Changing an antibody Fv against a glutaredoxin family protein from Spirulina subsalsa

Target, the Spirulina subsalsa glutaredoxin family protein: MKLIFYHKPGCHLCETLAEKLAQLPNLSLELEMRDITTRADWFAAYEYEIPVIAQIVEGEEVVLPRLSPRLPIQQIERMLKKTLRM

Starting Fv (numbered sequentially along each chain, with H: marking heavy and L: light, and target residues left unprefixed): VH: QVQLVQSGAEVKKPGSSVKVSCKASGGSFSEHPISWVRQAPGQGLEWMGGILALFDATNYAQKFQGRVTITADESTSTAYMELSSLRSEDTAVYYCARADHDQRIRGFAVWGKGTTVTVSS VL: QSVLTQPPSVSAAPGQKVTISCSGSSSNIGKGYVSWYQQLPGTAPKLLIYDDNLRPSGIPDRFSGSKSGTSATLGITGLQTGDEADYYCGTFYKSLVGVTVFGGGTKLTVL

The predicted pose of the binder on its target:
Amino acid sequence: MKLIFYHKPGCHLCETLAEKLAQLPNLSLELEMRDITTRADWFAAYEYEIPVIAQIVEGEEVVLPRLSPRLPIQQIERMLKKTLRM
Amino acid sequence: QVQLVQSGAEVKKPGSSVKVSCKASGGSFSEHPISWVRQAPGQGLEWMGGILALFDATNYAQKFQGRVTITADESTSTAYMELSSLRSEDTAVYYCARADHDQRIRGFAVWGKGTTVTVSS
Amino acid sequence: QSVLTQPPSVSAAPGQKVTISCSGSSSNIGKGYVSWYQQLPGTAPKLLIYDDNLRPSGIPDRFSGSKSGTSATLGITGLQTGDEADYYCGTFYKSLVGVTVFGGGTKLTVL
């Protein structure tokens, strides 16, 4: 499963969420890492929002509901399973 | 933890220009927009414009377009506001201020102490 | 001639509640994030409320914000003499630089 992960260097919440996504017991995720400091359009969209996760659905980028990096891994996995288009 | 330290008071004649500095310390300078806000004596706050050094992006309030120039020097973590063709109504305190996107604060969480500019003959 | 309209002054006694309104339009309050600032005499403004209704650390919960349509309101309960100050609403637009407009300010007198 491929997801887009918007972040920036030094974002501790981004680091925490990425680590938890790598540890999901029942989902295998491939994260395309997008550093918002390298693109003005990403920065304008997400500078107050990172970490942001999106999925390509029928050729369109769809931003997923916010996943708090502070939630337990099991709860993050349950929320993703409800949201992802498989 | 982020501080904005502004340059000292200025006395100017009508028709001249002023350039005020705002040095950021303790934070990521280029990644946070720096805004300039002025306040004439007995008057309200007035946003003049701002700069995001990371992409060299500026935006100016319409009232000041053509008279204000905002720049940044990343090597010194300093933003500058230059106001030209000064008039007596430009007498004001000039503040620099910024939001904090790392804490997701959409509002001016950090302010400089202000720079008084007096325009008189 | 402020884009955002605030009453010029409000007053109330210590211990009472006061509200300060901020009226705008769909192009500012309707699409932006409302912030509120306190300015004590001779000082720089201080952020009280951001993102319409959130308080930064250190701001007591007797300060509250709300937004409805094109209007915003600052509420202050349990008024203290130290609350006597000028209060400004502002909108913060999501953009690279973060365009902001301010209200004209409201002088709060605690009688």

All structures and outcomes here reflect a computed view of the interface, and none is a lab measurement.

1. With H:Phe55Tyr introduced, the predicted affinity for the target falls sharply from that of the starting design. H:Phe55, in CDR-H2, lies against Thr37, Arg39, Ala40 and Phe43 on the target, whereas the tyrosine variant has no reliably modelled binding position. Only a hydroxyl has been added, which suggests that this patch lacks either the room or a polar partner for it. The starting design stays.

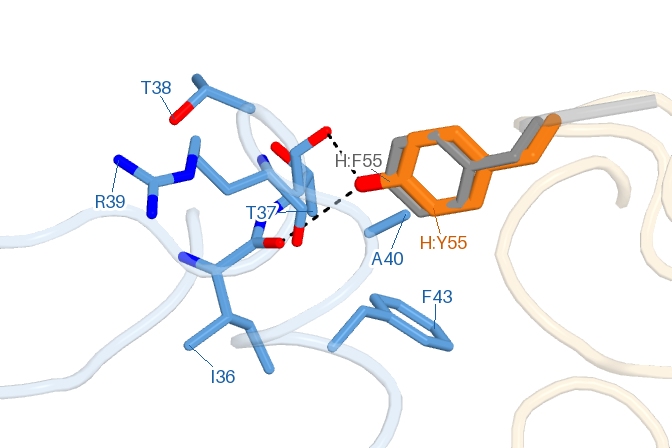
H:Phe55Tyr beside target Thr37, Arg39, Ala40 and Phe43, with the old side chain in gray, the new one in orange and target residues in blue. Throughout, dashed lines are the polar contacts of just the one model drawn; the text counts only contacts that most of the models share.

2. Carrying H:Leu54Ile, H:Arg106Lys, L:Phe92Met and L:Lys94Arg, the binder is predicted to bind far worse than the starting design. Beforehand, H:Leu54 in CDR-H2 touches Thr37 and Phe43, and H:Arg106 in CDR-H3 lies against Tyr48 while forming a salt bridge with Glu49. In CDR-L3, L:Phe92 also meets Tyr48, and L:Lys94 rests on Ala45 and hydrogen-bonds to its backbone. Each change looks conservative but alters shape or reach. The new complex is too uncertain to show which is responsible, and all are dropped.

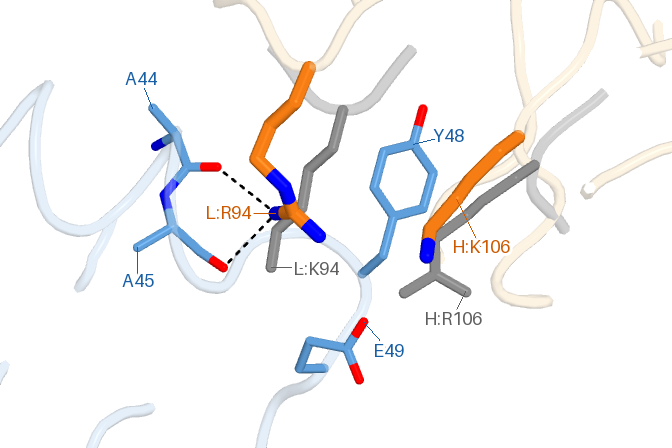
H:Arg106Lys and L:Lys94Arg with target Ala44, Ala45, Tyr48 and Glu49.

3. The thing to know about L:Tyr93Leu is that it strengthens the predicted interaction with the target. Neither tyrosine nor leucine at this CDR-L3 position keeps a consistent contact with the target, so the contacts don't explain the gain. An indirect effect on the loop carrying L:Phe92 and L:Leu96 is possible. This variant becomes the best design so far.

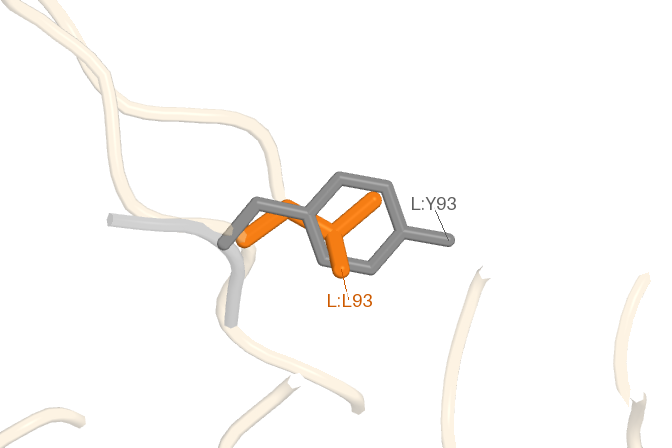
L:Tyr93Leu, with no target residue near enough to be drawn.

4. For the variant with H:Phe55Met and L:Phe92Tyr, the computed verdict is strongly detrimental. In the best design so far, H:Phe55 covers Thr37 through Ala40 as well as Phe43, and L:Phe92 sits against Tyr48. Methionine replaces a rigid ring with a flexible chain, and tyrosine adds a polar group to a packing contact. Either could be costly, but there is no dependable model of the complex to inspect. Both phenylalanines stay.

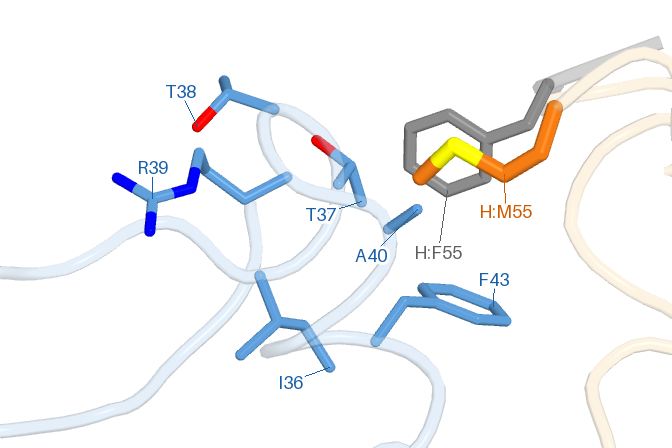
H:Phe55Met with target Ile36 through Ala40 and Phe43.

5. The binder is next modified through H:His101Pro, and its predicted affinity holds about steady. This CDR-H3 histidine contacts Phe43, Glu47 and Tyr48 and hydrogen-bonds to Glu47. Proline still rests against Glu47 and Tyr48 but gives up Phe43 and the hydrogen bond. Those contacts may be worth little, or a stiffer loop may make up for them. The change is not carried forward from this variant.

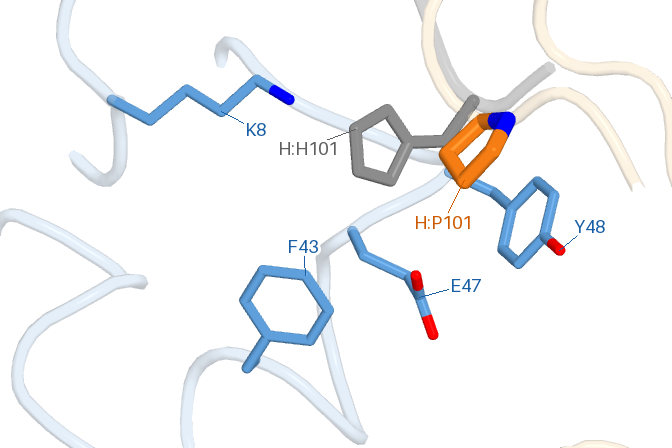
H:His101Pro among target Lys8, Phe43, Glu47 and Tyr48.

6. A note on H:Phe55Pro with H:Asp100Tyr: predicted binding goes down a long way. Proline removes the ring that covers the patch around Thr37 and Phe43, and it restricts the CDR-H2 backbone. H:Asp100 in CDR-H3 only grazes Tyr48, though replacing it with a bulky neutral ring could disturb its own loop. The variant cannot be placed on the target with confidence, the two effects cannot be separated, and neither change is kept.

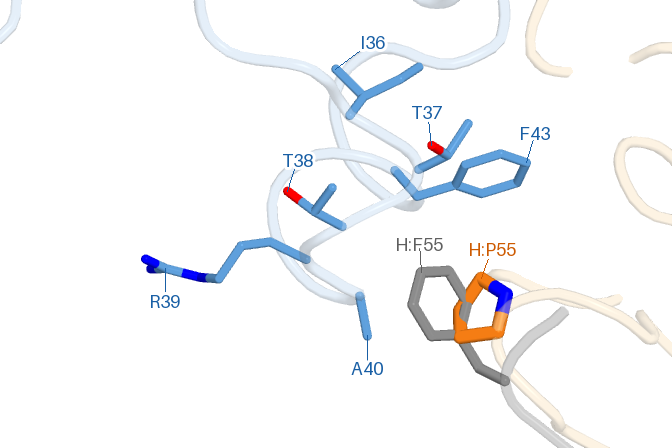
H:Phe55Pro, with the variant laid onto the earlier design's pose, near target Thr37, Arg39, Ala40 and Phe43.

7. With H:Ala99Pro and H:Ile105Leu introduced, the modelled affinity falls. Both CDR-H3 positions make only glancing contact with Tyr48, before and after, so the contacts offer no explanation. Proline limits backbone angles and leucine moves the side-chain branch outward, either of which might alter the loop's preferred shape. The best design so far still carries only L:Tyr93Leu.

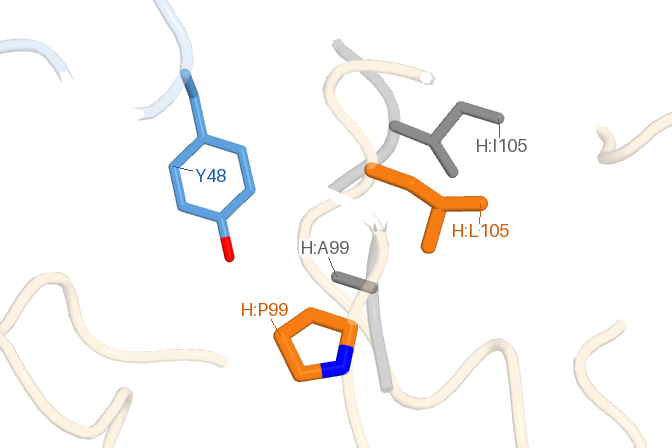
H:Ala99Pro and H:Ile105Leu next to target Tyr48.

8. Carrying H:Leu54Met, H:Phe55Trp, H:Ala99Phe and H:Arg106Ile, the binder is severely impaired in predicted binding relative to the best design so far. The CDR-H2 changes reshape the pair that meets Thr37 and Phe43, while phenylalanine adds bulk where alanine just brushes Tyr48. Isoleucine cannot reproduce the salt bridge from H:Arg106 to Glu49. Crowding and the lost charge pair are both plausible causes, but no trustworthy arrangement emerges to decide between them. The set is discarded.

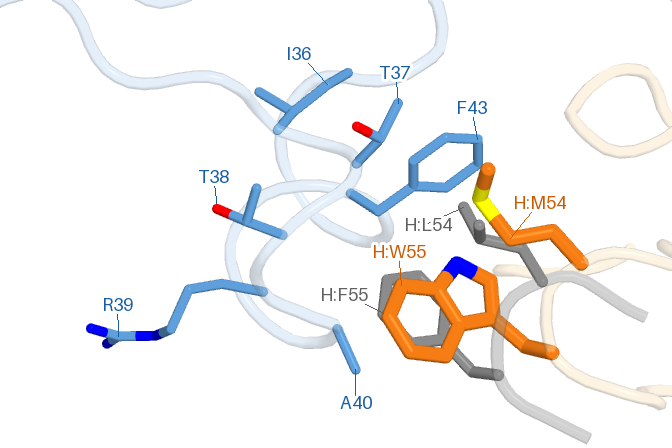
H:Phe55Trp and H:Leu54Met facing target Ile36 through Ala40 and Phe43.

9. What to know about H:Phe55Val plus H:His101Arg is that the pair greatly weakens the computed interaction. Valine is hydrophobic, but probably too short to span the surface that phenylalanine covers. Arginine might seem a good partner for Glu47, yet it is much longer than the histidine fitted against Phe43, Glu47 and Tyr48. With the binding geometry unresolved, neither change can be blamed alone, and neither is retained.

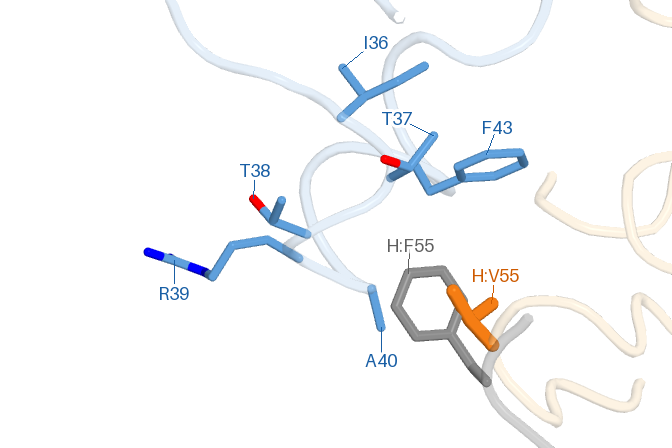
H:Phe55Val alongside target Thr37, Arg39, Ala40 and Phe43.

10. On the variant combining H:Phe55Tyr, H:Arg104Val, L:Ser95Gln and L:Leu96Tyr, the predicted verdict is heavily detrimental. H:Arg104 in CDR-H3 lies on Tyr48 and hydrogen-bonds to the backbone of Glu49 and Ile50, although it sits near the positive Arg66. In CDR-L3, L:Ser95 skims Glu47 and L:Leu96 nestles against Ala40, Phe43 and Ala44. The new contacts cannot be read reliably. Since H:Phe55Tyr causes a large predicted loss by itself, this result says little about the other changes. None is kept.

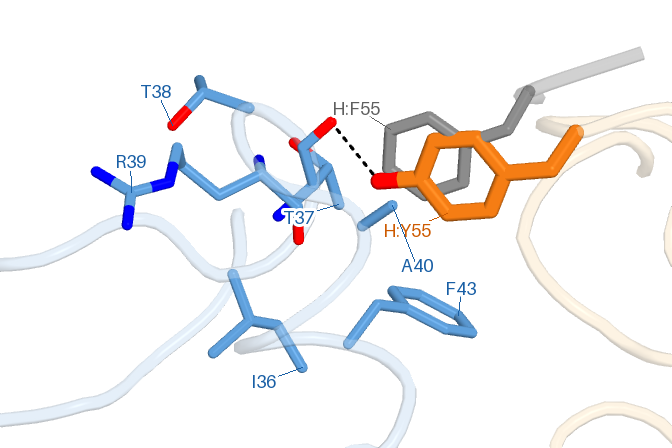
H:Phe55Tyr in this variant, with target Ile36 through Ala40 and Phe43.

11. The binder is modified through H:Ala99Trp, H:Asp100Met, H:Ile105Trp and H:Arg106Ile, and its expected affinity drops steeply. The first three positions lie at the fringe of Tyr48, and H:Arg106 engages both Tyr48 and Glu49. The variant loads CDR-H3 with hydrophobic bulk, removes the charge that pairs with Glu49, and yields no convincing complex. A light contact may not mean there is room for a tryptophan, though the lost salt bridge could also be responsible. The best design so far stands.

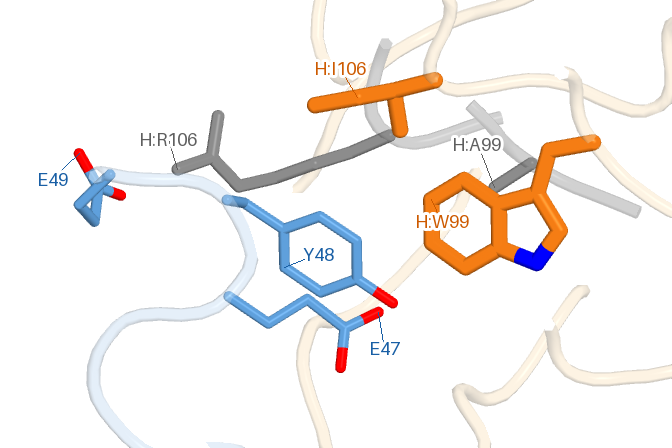
H:Arg106Ile and H:Ala99Trp near target Glu47, Tyr48 and Glu49.

12. A note on H:Leu54Phe: computed binding goes sharply down. Leucine fits against Thr37 and Phe43, right beside H:Phe55, and with phenylalanine the model no longer settles on a binding position. As this is a lone change, the loss belongs to it. Both side chains are hydrophobic, so the larger, flatter shape is the likely problem. Leucine stays.

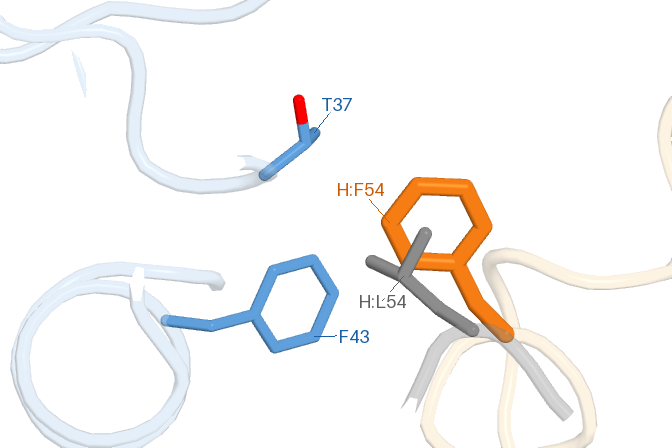
H:Leu54Phe with target Thr37 and Phe43.

13. With H:Glu31Asp and H:Arg104Tyr introduced, the predicted affinity rises. In CDR-H1, the shorter aspartate keeps the salt bridge to Lys8 and adds contact with Phe43. H:Tyr104 preserves the packing against Tyr48 and the hydrogen bond to the Ile50 backbone, loses the one to Glu49, and newly reaches Leu13. It also removes a positive charge from beside Arg66. Less repulsion and more packing are a reasonable explanation, but neither change is tested alone. Both join L:Tyr93Leu in the best design so far.

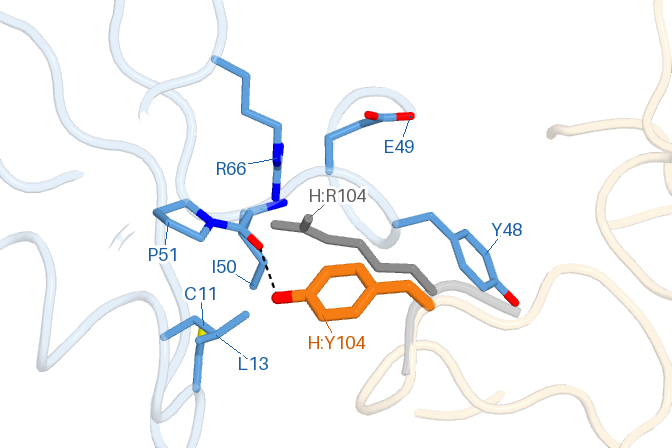
H:Arg104Tyr among target Leu13, Tyr48, Glu49, Ile50 and Arg66.

14. Carrying H:Asp102Glu, the binder is essentially unchanged in predicted binding relative to the best design so far. Either acid at this CDR-H3 position forms a salt bridge with Lys8, whose flexible side chain can presumably accommodate the extra methylene. Aspartate remains in place after this comparison.

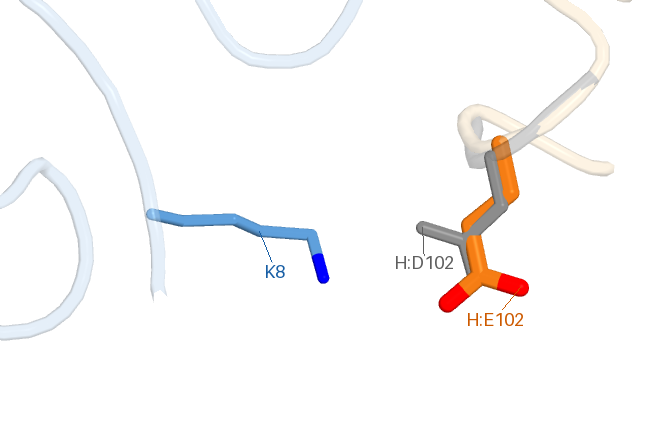
H:Asp102Glu opposite target Lys8.

15. The thing to know about H:Asp31Lys, H:Pro33Asp, H:Ile105Leu and L:Ser95Pro is that together they weaken the modelled interaction drastically. H:Asp31 pairs with Lys8 and touches Phe43, so lysine there would replace attraction with repulsion. H:Pro33 in CDR-H1 lies at the edge of Glu47, where aspartate would also bring like charges together. H:Ile105 brushes Tyr48, and L:Ser95 has no persistent contact. Charge mismatch is a sensible guess, but the complex is too poorly defined to confirm it. All four are dropped.

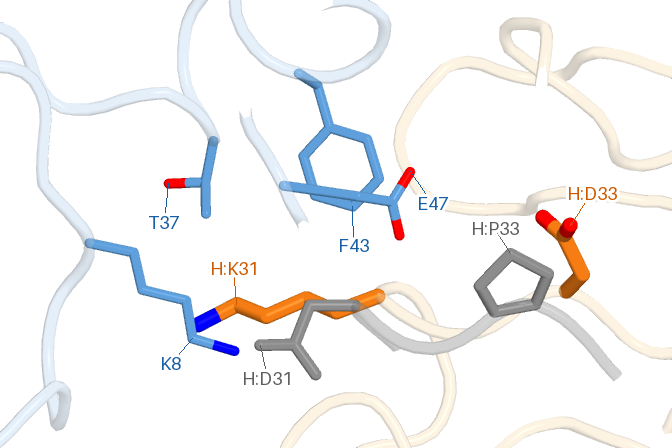
H:Asp31Lys and H:Pro33Asp with target Lys8, Thr37, Phe43 and Glu47.

16. For the variant with H:Pro33Ala, H:His101Pro, H:Asp102Glu and L:Ser95Gly, the computed verdict is beneficial. H:Ala33 loses proline's faint contact with Glu47. H:Pro101 stays against Glu47 and Tyr48 but gives up histidine's contacts with Lys8 and Phe43 and its hydrogen bond to Glu47. H:Glu102 maintains the Lys8 salt bridge, and L:Gly95, like serine, has no stable contact. Elsewhere, H:Tyr104 gains packing against Glu49. H:His101Pro and H:Asp102Glu are each about neutral alone in earlier designs, so the gain may come from the other two changes or from the loops adjusting together. All four are kept.

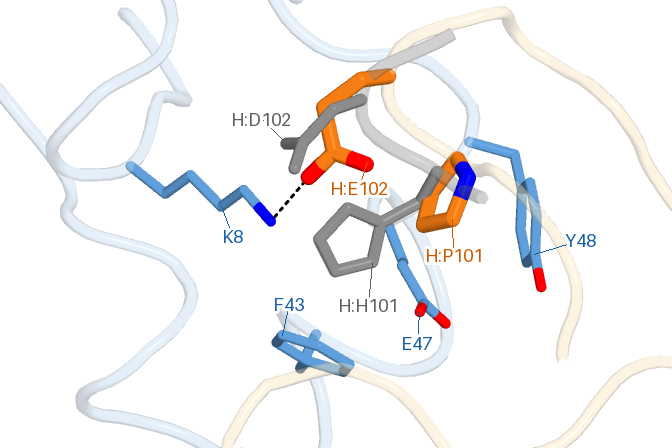
H:His101Pro and H:Asp102Glu near target Lys8, Phe43, Glu47 and Tyr48.

Variant 16 is the best design overall, carrying H:Glu31Asp, H:Pro33Ala, H:His101Pro, H:Asp102Glu, H:Arg104Tyr, L:Tyr93Leu and L:Ser95Gly. It is predicted to bind far better than the start, and its interface is modelled with confidence.

Final sequence: VH: QVQLVQSGAEVKKPGSSVKVSCKASGGSFSDHAISWVRQAPGQGLEWMGGILALFDATNYAQKFQGRVTITADESTSTAYMELSSLRSEDTAVYYCARADPEQYIRGFAVWGKGTTVTVSS VL: QSVLTQPPSVSAAPGQKVTISCSGSSSNIGKGYVSWYQQLPGTAPKLLIYDDNLRPSGIPDRFSGSKSGTSATLGITGLQTGDEADYYCGTFLKGLVGVTVFGGGTKLTVL

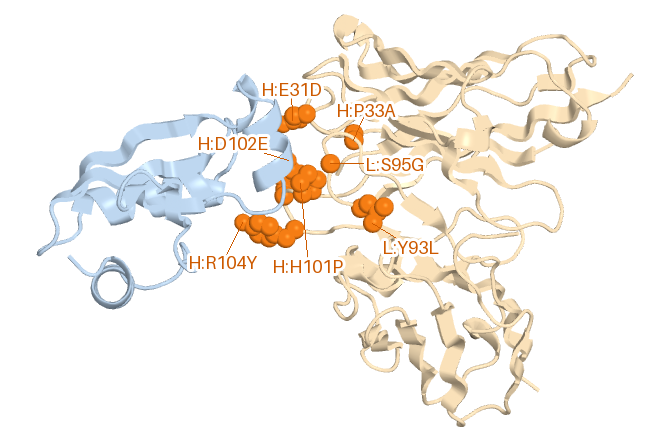
The whole final complex, with the target in pale blue, the binder in pale orange and side chains that differ from the start as orange spheres.

So what does this target want? On the surface formed by Thr37, Arg39, Ala40, Phe43 and Ala44, the predictions favor closely fitted hydrophobic side chains: H:Leu52, H:Leu54, H:Phe55 and L:Leu96. The clearest evidence is that H:Leu54Phe and H:Phe55Tyr each cause a large predicted loss alone. Every other replacement of H:Phe55 also fares badly, though always alongside other changes.

Around Tyr48, they favor a small residue at H:Ala99, with packing from H:Pro101 (histidine also serves), H:Tyr104, H:Arg106 and L:Phe92. The neutral aromatic H:Tyr104 appears well suited to its site, reaching Leu13 and, in the final model, hydrogen-bonding to both Arg66 and the Ile50 backbone. They also favor complementary charges, with the acids H:Asp31 and H:Glu102 (or aspartate) facing Lys8, and H:Arg106 facing Glu49.

The predictions argue against enlarging H:Leu54 or altering H:Phe55. Less firmly, because the evidence comes from combined changes, they argue against bulky aromatics in place of H:Ala99, replacing H:Arg106, and putting like charges beside Lys8, Glu47 or Arg66. Predicted gains come with the hydrophobic core and salt bridges preserved, and can arise even at a position with no lasting target contact, as L:Tyr93Leu shows.